Mutating an antibody Fv against a bacterial cytosolic protein

The target was a bacterial cytosolic protein, possibly a single domain of it: MYDAKRCNDSCWTRFAPFEAWSIKQFLGLPEQAGIEGLKKALRFRMYARINVQSIVDEGPNAIVFQMNDCRVQSARKRQGLEDYPCKSAGLVEYRHFGETIDSRIRCECVGCPPDQHPAEWFCAWRYTIS

The starting Fv, with heavy chain (HC) and light chain (LC) each numbered sequentially, was: VH: QVQLQESGPGLVKPSQTLSLTCSFSGFSLTESPIGVGWIRQPSGKGLEWLAYINYNDKKYYNPSLKSRLTISKDTSKNQVSLKITSVTAADTAVYFCARVNLVIPGYWGQGTLVTVSS VL: DIQMTQSTSSLSASVGDRVTITCRASQRIDKFLAWYQQKPGKAVKLLIYYTSTLQSGVPSRFSGSGSGTDYTLTISSLQQEDFATYFCQQVLLVPRTFGQGTKLEIK

Here is the predicted structure of the unmutated complex.
Amino acid sequence: MYDAKRCNDSCWTRFAPFEAWSIKQFLGLPEQAGIEGLKKALRFRMYARINVQSIVDEGPNAIVFQMNDCRVQSARKRQGLEDYPCKSAGLVEYRHFGETIDSRIRCECVGCPPDQHPAEWFCAWRYTIS
Amino acid sequence: QVQLQESGPGLVKPSQTLSLTCSFSGFSLTESPIGVGWIRQPSGKGLEWLAYINYNDKKYYNPSLKSRLTISKDTSKNQVSLKITSVTAADTAVYFCARVNLVIPGYWGQGTLVTVSS
Amino acid sequence: DIQMTQSTSSLSASVGDRVTITCRASQRIDKFLAWYQQKPGKAVKLLIYYTSTLQSGVPSRFSGSGSGTDYTLTISSLQQEDFATYFCQQVLLVPRTFGQGTKLEIK
Repeated sequence: MYDAKRCNDSCWTRFAPFEAWSIKQFLGLPEQAGIEGLKKALRFRMYARINVQSIVDEGPNAIVFQMNDCRVQSARKRQGLEDYPCKSAGLVEYRHFGETIDSRIRCECVGCPPDQHPAEWFCAWRYTIS
Repeated sequence: QVQLQESGPGLVKPSQTLSLTCSFSGFSLTESPIGVGWIRQPSGKGLEWLAYINYNDKKYYNPSLKSRLTISKDTSKNQVSLKITSVTAADTAVYFCARVNLVIPGYWGQGTLVTVSS
Repeated sequence: DIQMTQSTSSLSASVGDRVTITCRASQRIDKFLAWYQQKPGKAVKLLIYYTSTLQSGVPSRFSGSGSGTDYTLTISSLQQEDFATYFCQQVLLVPRTFGQGTKLEIK
């Protein structure tokens, strides 16, 4: 019997690296593309076309990637539902995305449901490079 | 070289409308997630958060003052305005504007004193 | 509204001292807190945001910590230029309220 859980976990853990790698090839980014390469790549993510997002500079070695309007969360808000708890999946997705652009990049969660967050955004992720 | 400068009337009589302008340079309100906020400080007292306007014209007001406050922006002039109606002596304060990024007022002007007196 | 309380309104200290300033929120603010320095005749200066992230250009002797409702600003070795008033601010909910301030004076 094929193990559906193991297959699903494998697909989940590989999606963000695959997307980041594909964007990297499309844009011709170097192996260590740095924060500037990451900023370019984030604009080409599949969800960049359907969500409202922003990138905030925190100097030459850090940015915050911010999801200001998320299609899923906005739909739930219109239905009077609580925010969808994206944090566990986001921790994996955003960390892998950053590391694939440049292995020196680290990612931390500023806030993501079920965490409390300001009304201006749904989730935010800080990327740093040392 | 983010810079903000407040301008205002200096002296306003009770019951009048106080109008304040924040002129800024080194950034634009056309880019997400930048905004400009207003904070005031009565003499010898703490800071009071008043209002904030975002790049996308979303406005946030201190609920205790909301009926008296109007914030607006002119992105072509790099200006944000705050109006406070029906002023009293309690509105005497130094008024600051600040660039807000990630909900944080990170760069502040020097402030402008407004005195409400008859 | 979230009340921000700085229990000490004035502190006396000497150059070289380690100084800790505290700030308490009336409900959980989950690290959505910033610290500011204010000197007479100068623009207010952001020191620390998200509880512990040092603003660019701020000396490393400044640090922040805390979680939930209880937060601290620490100056590890006080310098002459650090005598000022310090404010905390919660940045989670509108209105984004400030503490009443702690004035740090020369002993």

All structures and binding effects here were computed, and would need checking by experiment.

The first variant, LC L92H, scored far below the starting sequence. In CDR-L3, the leucine had rested against target Q116 and H117. With histidine, the Fv could not be placed reliably, which suggested that this target loop suited an aliphatic side chain better than a polar ring.

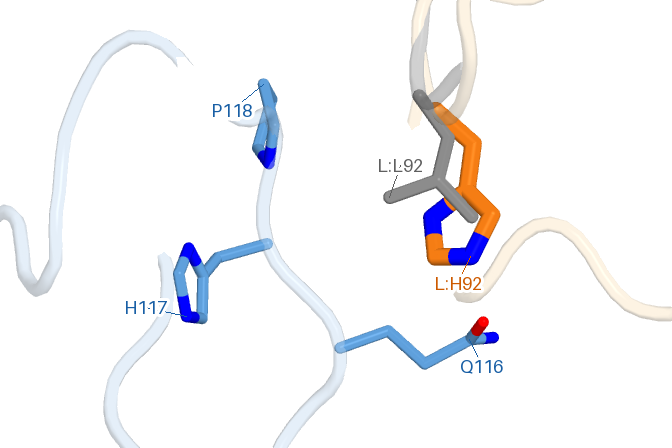
LC L92H is overlaid on the parent pose near target Q116, H117 and P118, with the old side chain gray, the new one orange and target residues blue. The close-ups each come from a single predicted structure, whose polar contacts are dashed; the discussion ignores those that don't recur across predictions.

HC S32N, in CDR-H1, was predicted to be tolerated. Asparagine kept serine's hydrogen bonds to target S54 and N68, packed against S54 and also bonded to the Q53 backbone. The extra contacts brought no clear advantage, so serine stayed.

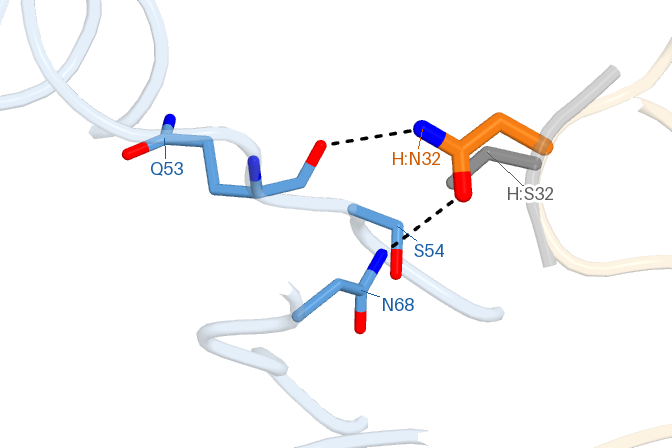
HC S32N is shown with target Q53, S54 and N68.

HC L102Y, in CDR-H3, came out level with the parent sequence and was not kept. Leucine had lain against target V56 and V64, whereas tyrosine covered V64, Q66, V110 and A124. This largely nonpolar patch apparently accepted either side chain.

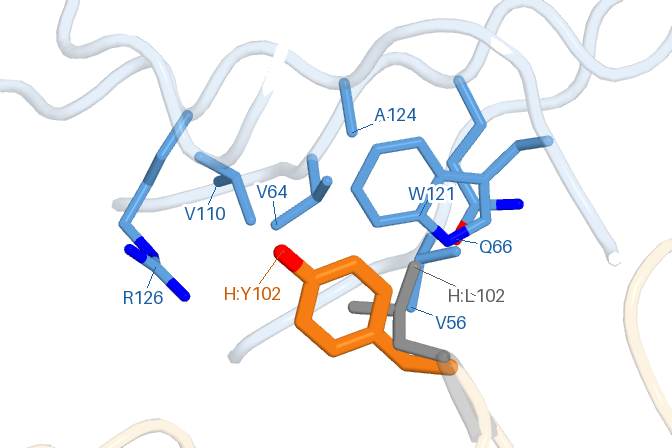
HC L102Y is shown among target residues including V56, V64, Q66, V110 and A124.

Combining HC N54Y, LC R28F and LC L92Y produced a large predicted loss. HC N54, in CDR-H2, had had no stable contact, LC R28, in CDR-L1, had hydrogen-bonded through its backbone to target Q116, and LC L92 had packed against that same loop. No dependable pose emerged. Replacing the leucine was a plausible cause, though the other mutations could have contributed.

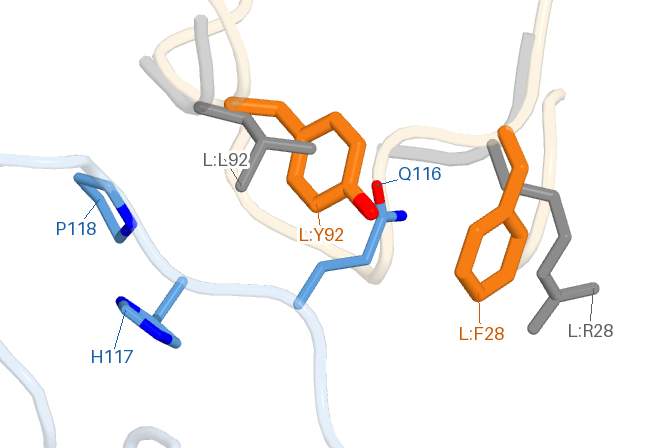
LC L92Y and R28F are overlaid on the parent pose near target Q116, H117 and P118.

The variant with HC S32T, LC L92R and LC R96N fell far behind in the prediction. It altered the hydrogen-bond partner of target S54 and N68, put a charge in place of the leucine beside Q116 and H117, and removed the CDR-L3 arginine that paired with E120. Its placement was too uncertain to reveal new contacts.

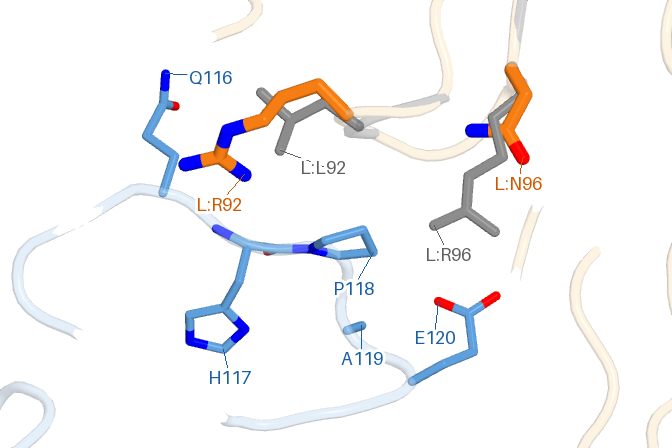
LC L92R and R96N are overlaid on the parent pose along target Q116 to E120.

LC Y49H, a framework mutation, scored about the same as the parent sequence. Tyrosine had packed against and hydrogen-bonded to target E58, while the shorter histidine only grazed E58 and R126. That bond therefore seemed dispensable, although tyrosine was retained.

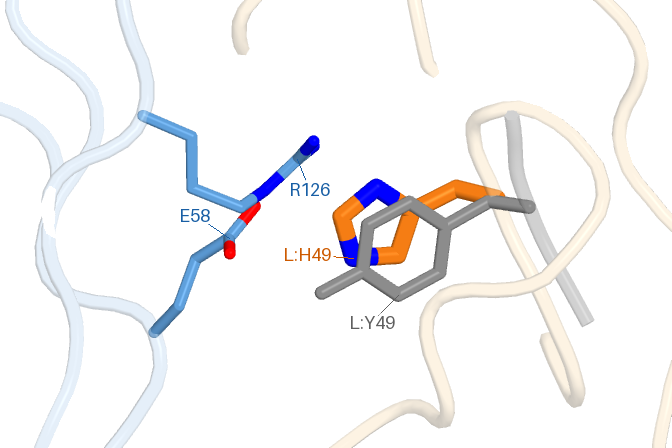
LC Y49H is shown with target E58 and R126.

With HC P33G, the modelled interface improved. This CDR-H1 proline had sat against target strand residues S54, V56 and Q66, and glycine only brushed the first two. The contacts did not explain the gain, but a more flexible backbone may have let the loop settle better. This variant became the parent sequence.

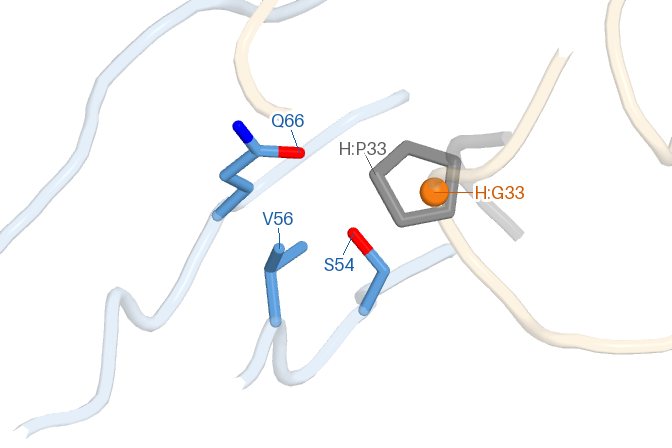
HC P33G is shown with target S54, V56 and Q66.

Next door, HC S32E was predicted to be advantageous. In the new parent sequence, serine had merely packed against target S54. Glutamate kept that contact and added a salt bridge to R43 and a hydrogen bond to the I55 backbone, so its reach and charge probably both helped. Elsewhere, LC T53 gained a hydrogen bond to target R126. The mutation was carried forward.

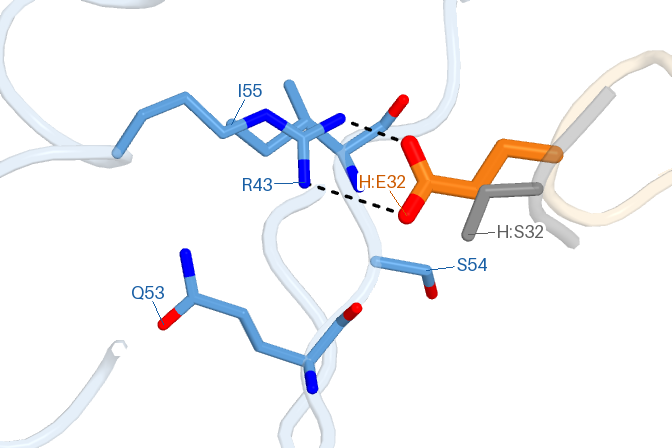
HC S32E is shown with target R43, Q53, S54 and I55.

LC F32V, in CDR-L1, scored below the parent sequence. Phenylalanine had spanned the hydrophobic target residues V110, P118 and W121, whereas the smaller valine met Q116 and the pose shifted. HC I34 and N101 gained packing against target V56, and HC R99 bonded to the D57 backbone. However, HC E32 lost its links to target R43 and I55, and HC Y52 left E120. The ring appeared to help orient the whole Fv.

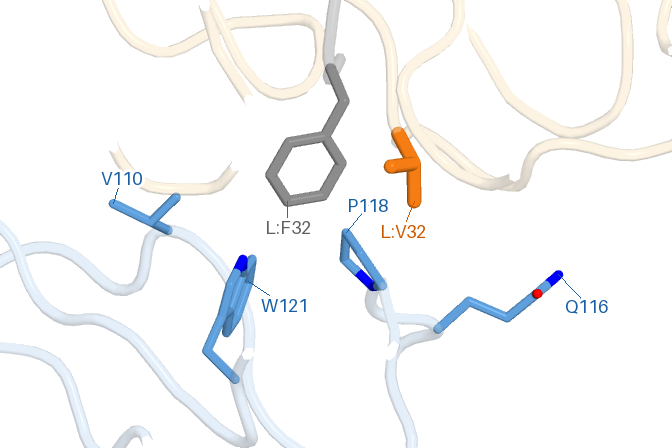
LC F32V is shown with target V110, Q116, P118 and W121.

HC N54K, HC I104V and LC K31I together gave a predicted loss. The new lysine packed against target E120, which asparagine had only skimmed. HC position 104 still made no lasting contact, and LC I31 came newly within light reach of target C109 and V110. Although HC Y52 gained a hydrogen bond to target E120, HC V103 lost its packing there, and HC L102 traded target V56 and E58 for Q66. Disturbed CDR-H3 packing may have outweighed the additions.

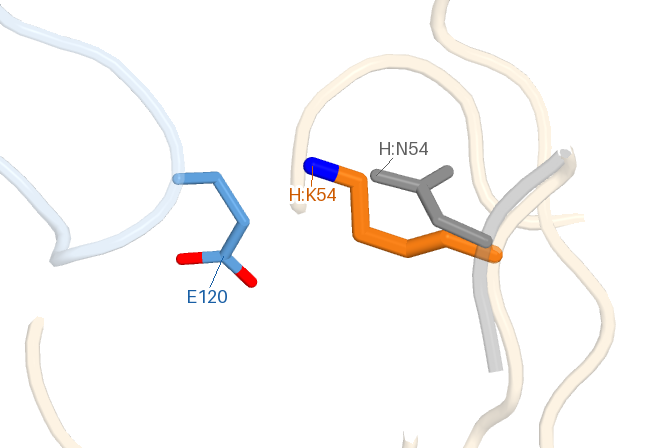
HC N54K is shown with target E120.

With HC E32R, HC V103I and LC Y49G, the modelled interface deteriorated. Arginine lay against target V52 and S54 but lacked glutamate's bonds to R43 and I55, and brought a like charge near R43. Isoleucine preserved valine's contacts with target P118 and E120, glycine gave up E58, and HC N101 lost its bond to the target D57 backbone. The charge reversal was a likely contributor, but was not tested alone.

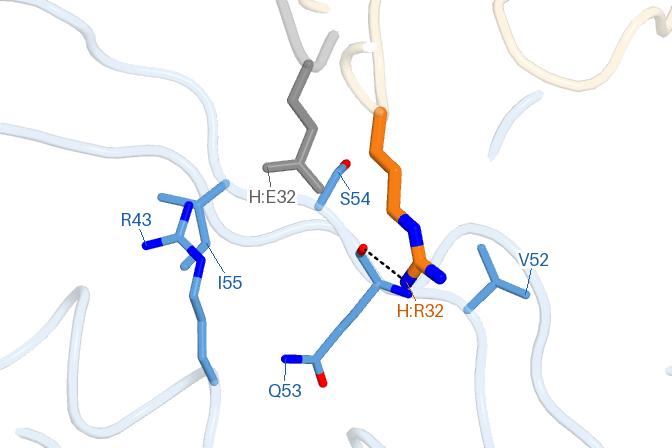
HC E32R is shown with target R43 and V52 to I55.

LC Q55H, in CDR-L2, left the prediction essentially unchanged and was not adopted. Neither side chain engaged the target consistently.

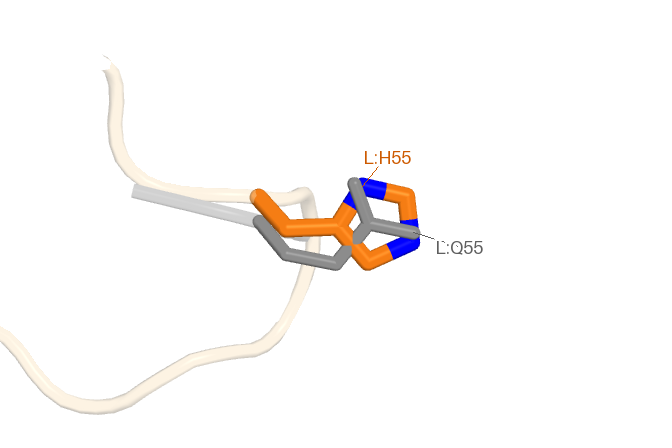
LC Q55H is shown, with no target residue near enough to draw.

The variant carrying HC E32Q, HC N101R and LC R96S finished even with the parent sequence, which was retained. Glutamine kept the contacts with target S54 and I55 but not the R43 salt bridge, and serine lost the bridge to E120. In CDR-H3, arginine maintained the bond to the target D57 backbone and added packing against V56. Either that packing compensated, or the bridges mattered less than they appeared to.

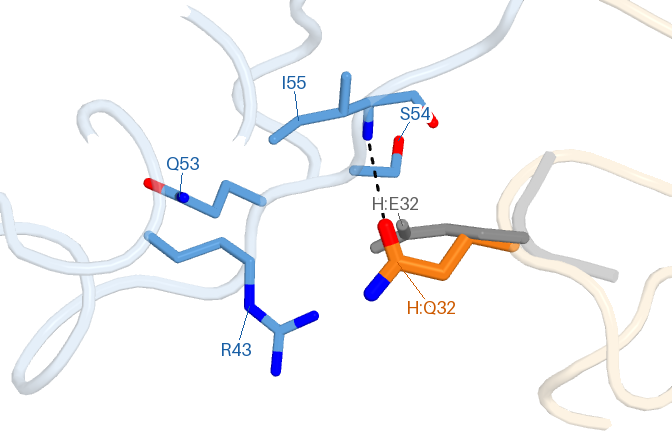
HC E32Q is shown with target R43, Q53, S54 and I55.

LC Y49P, V91A and R96K were together predicted to be severely damaging. Lysine preserved the salt bridge to target E120, and alanine, like valine, hardly reached P118. Proline lost the E58 contacts, and the hydrogen bonds from LC T53 to target R126 and from HC E32 to target I55 disappeared. A framework proline may have distorted the approach to CDR-L2, though its effect was not isolated.

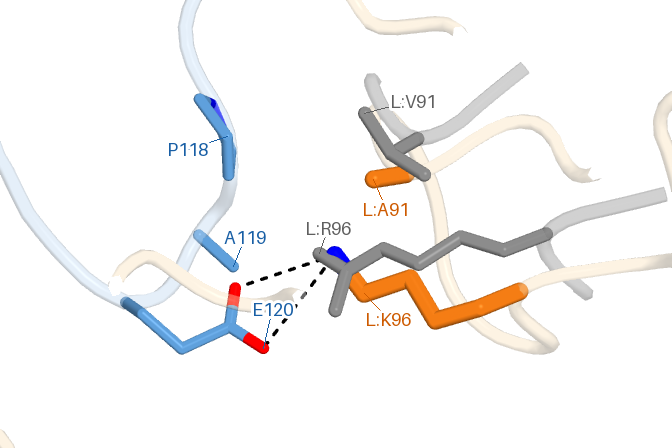
LC R96K and V91A are shown with target P118, A119 and E120.

HC N101Q, V103L and G106S, all in CDR-H3, came out ahead in the prediction and were kept. Glutamine held the same bond to the target D57 backbone, leucine packed against P118 and E120 as valine had, and serine, like glycine, had no stable contact. LC L92 gained packing against target P118, but had also done so in losing variants. The contacts thus left the gain unexplained, and no single mutation could be credited.

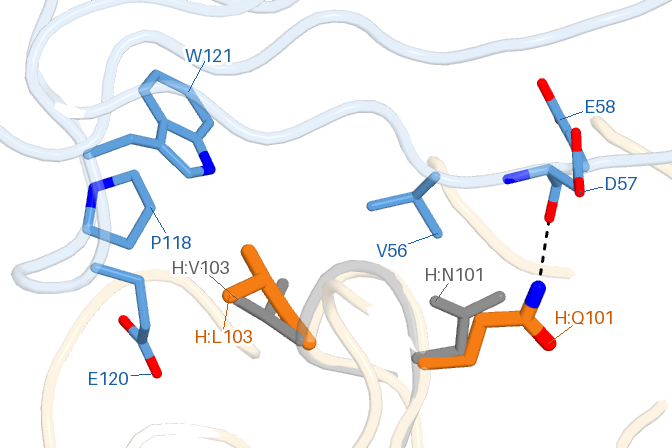
HC V103L and N101Q are shown with target V56, D57, E58, P118, E120 and W121.

The best design, carrying HC S32E, P33G, N101Q, V103L and G106S, scored far above the start, with moderate confidence in its predicted interface: VH: QVQLQESGPGLVKPSQTLSLTCSFSGFSLTEEGIGVGWIRQPSGKGLEWLAYINYNDKKYYNPSLKSRLTISKDTSKNQVSLKITSVTAADTAVYFCARVQLLIPSYWGQGTLVTVSS VL: DIQMTQSTSSLSASVGDRVTITCRASQRIDKFLAWYQQKPGKAVKLLIYYTSTLQSGVPSRFSGSGSGTDYTLTISSLQQEDFATYFCQQVLLVPRTFGQGTKLEIK

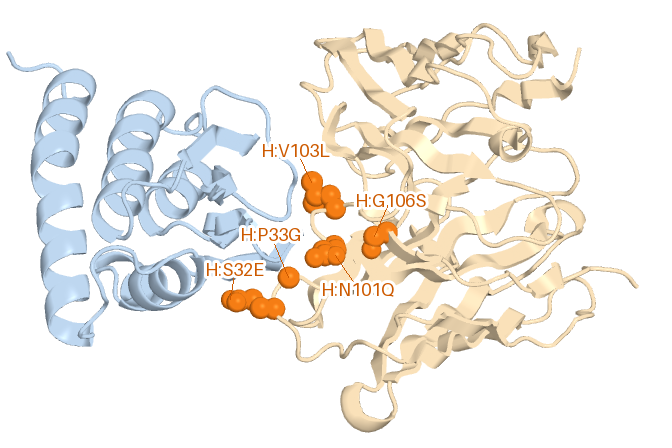
The final complex is shown with the target pale blue, the Fv pale orange and mutated side chains as orange spheres.

Along the target's strands, the predictions favored glutamate at HC 32, reaching target R43 and the I55 backbone, beside a flexible glycine at HC 33. They also favored a hydrogen-bonding side chain at HC 101 for the target D57 backbone, and accepted leucine or tyrosine at HC 102 near target V64. HC Q101, L103 and S106 were supported only as a set.

Around the target's Q116 to W121 loop, they favored nonpolar packing from phenylalanine at LC 32, leucine at LC 92 and an aliphatic residue at HC 103. LC R28 and D30 hydrogen-bonded to target Q116, while HC Y52, HC Y60 and LC R96 surrounded E120, although that salt bridge was dispensable in one combination. The clearest changes to avoid were replacing LC L92 with a ring or a charge and shrinking LC F32. Arginine at HC 32 and glycine or proline at LC 49 were also suspect, but were seen only alongside other mutations.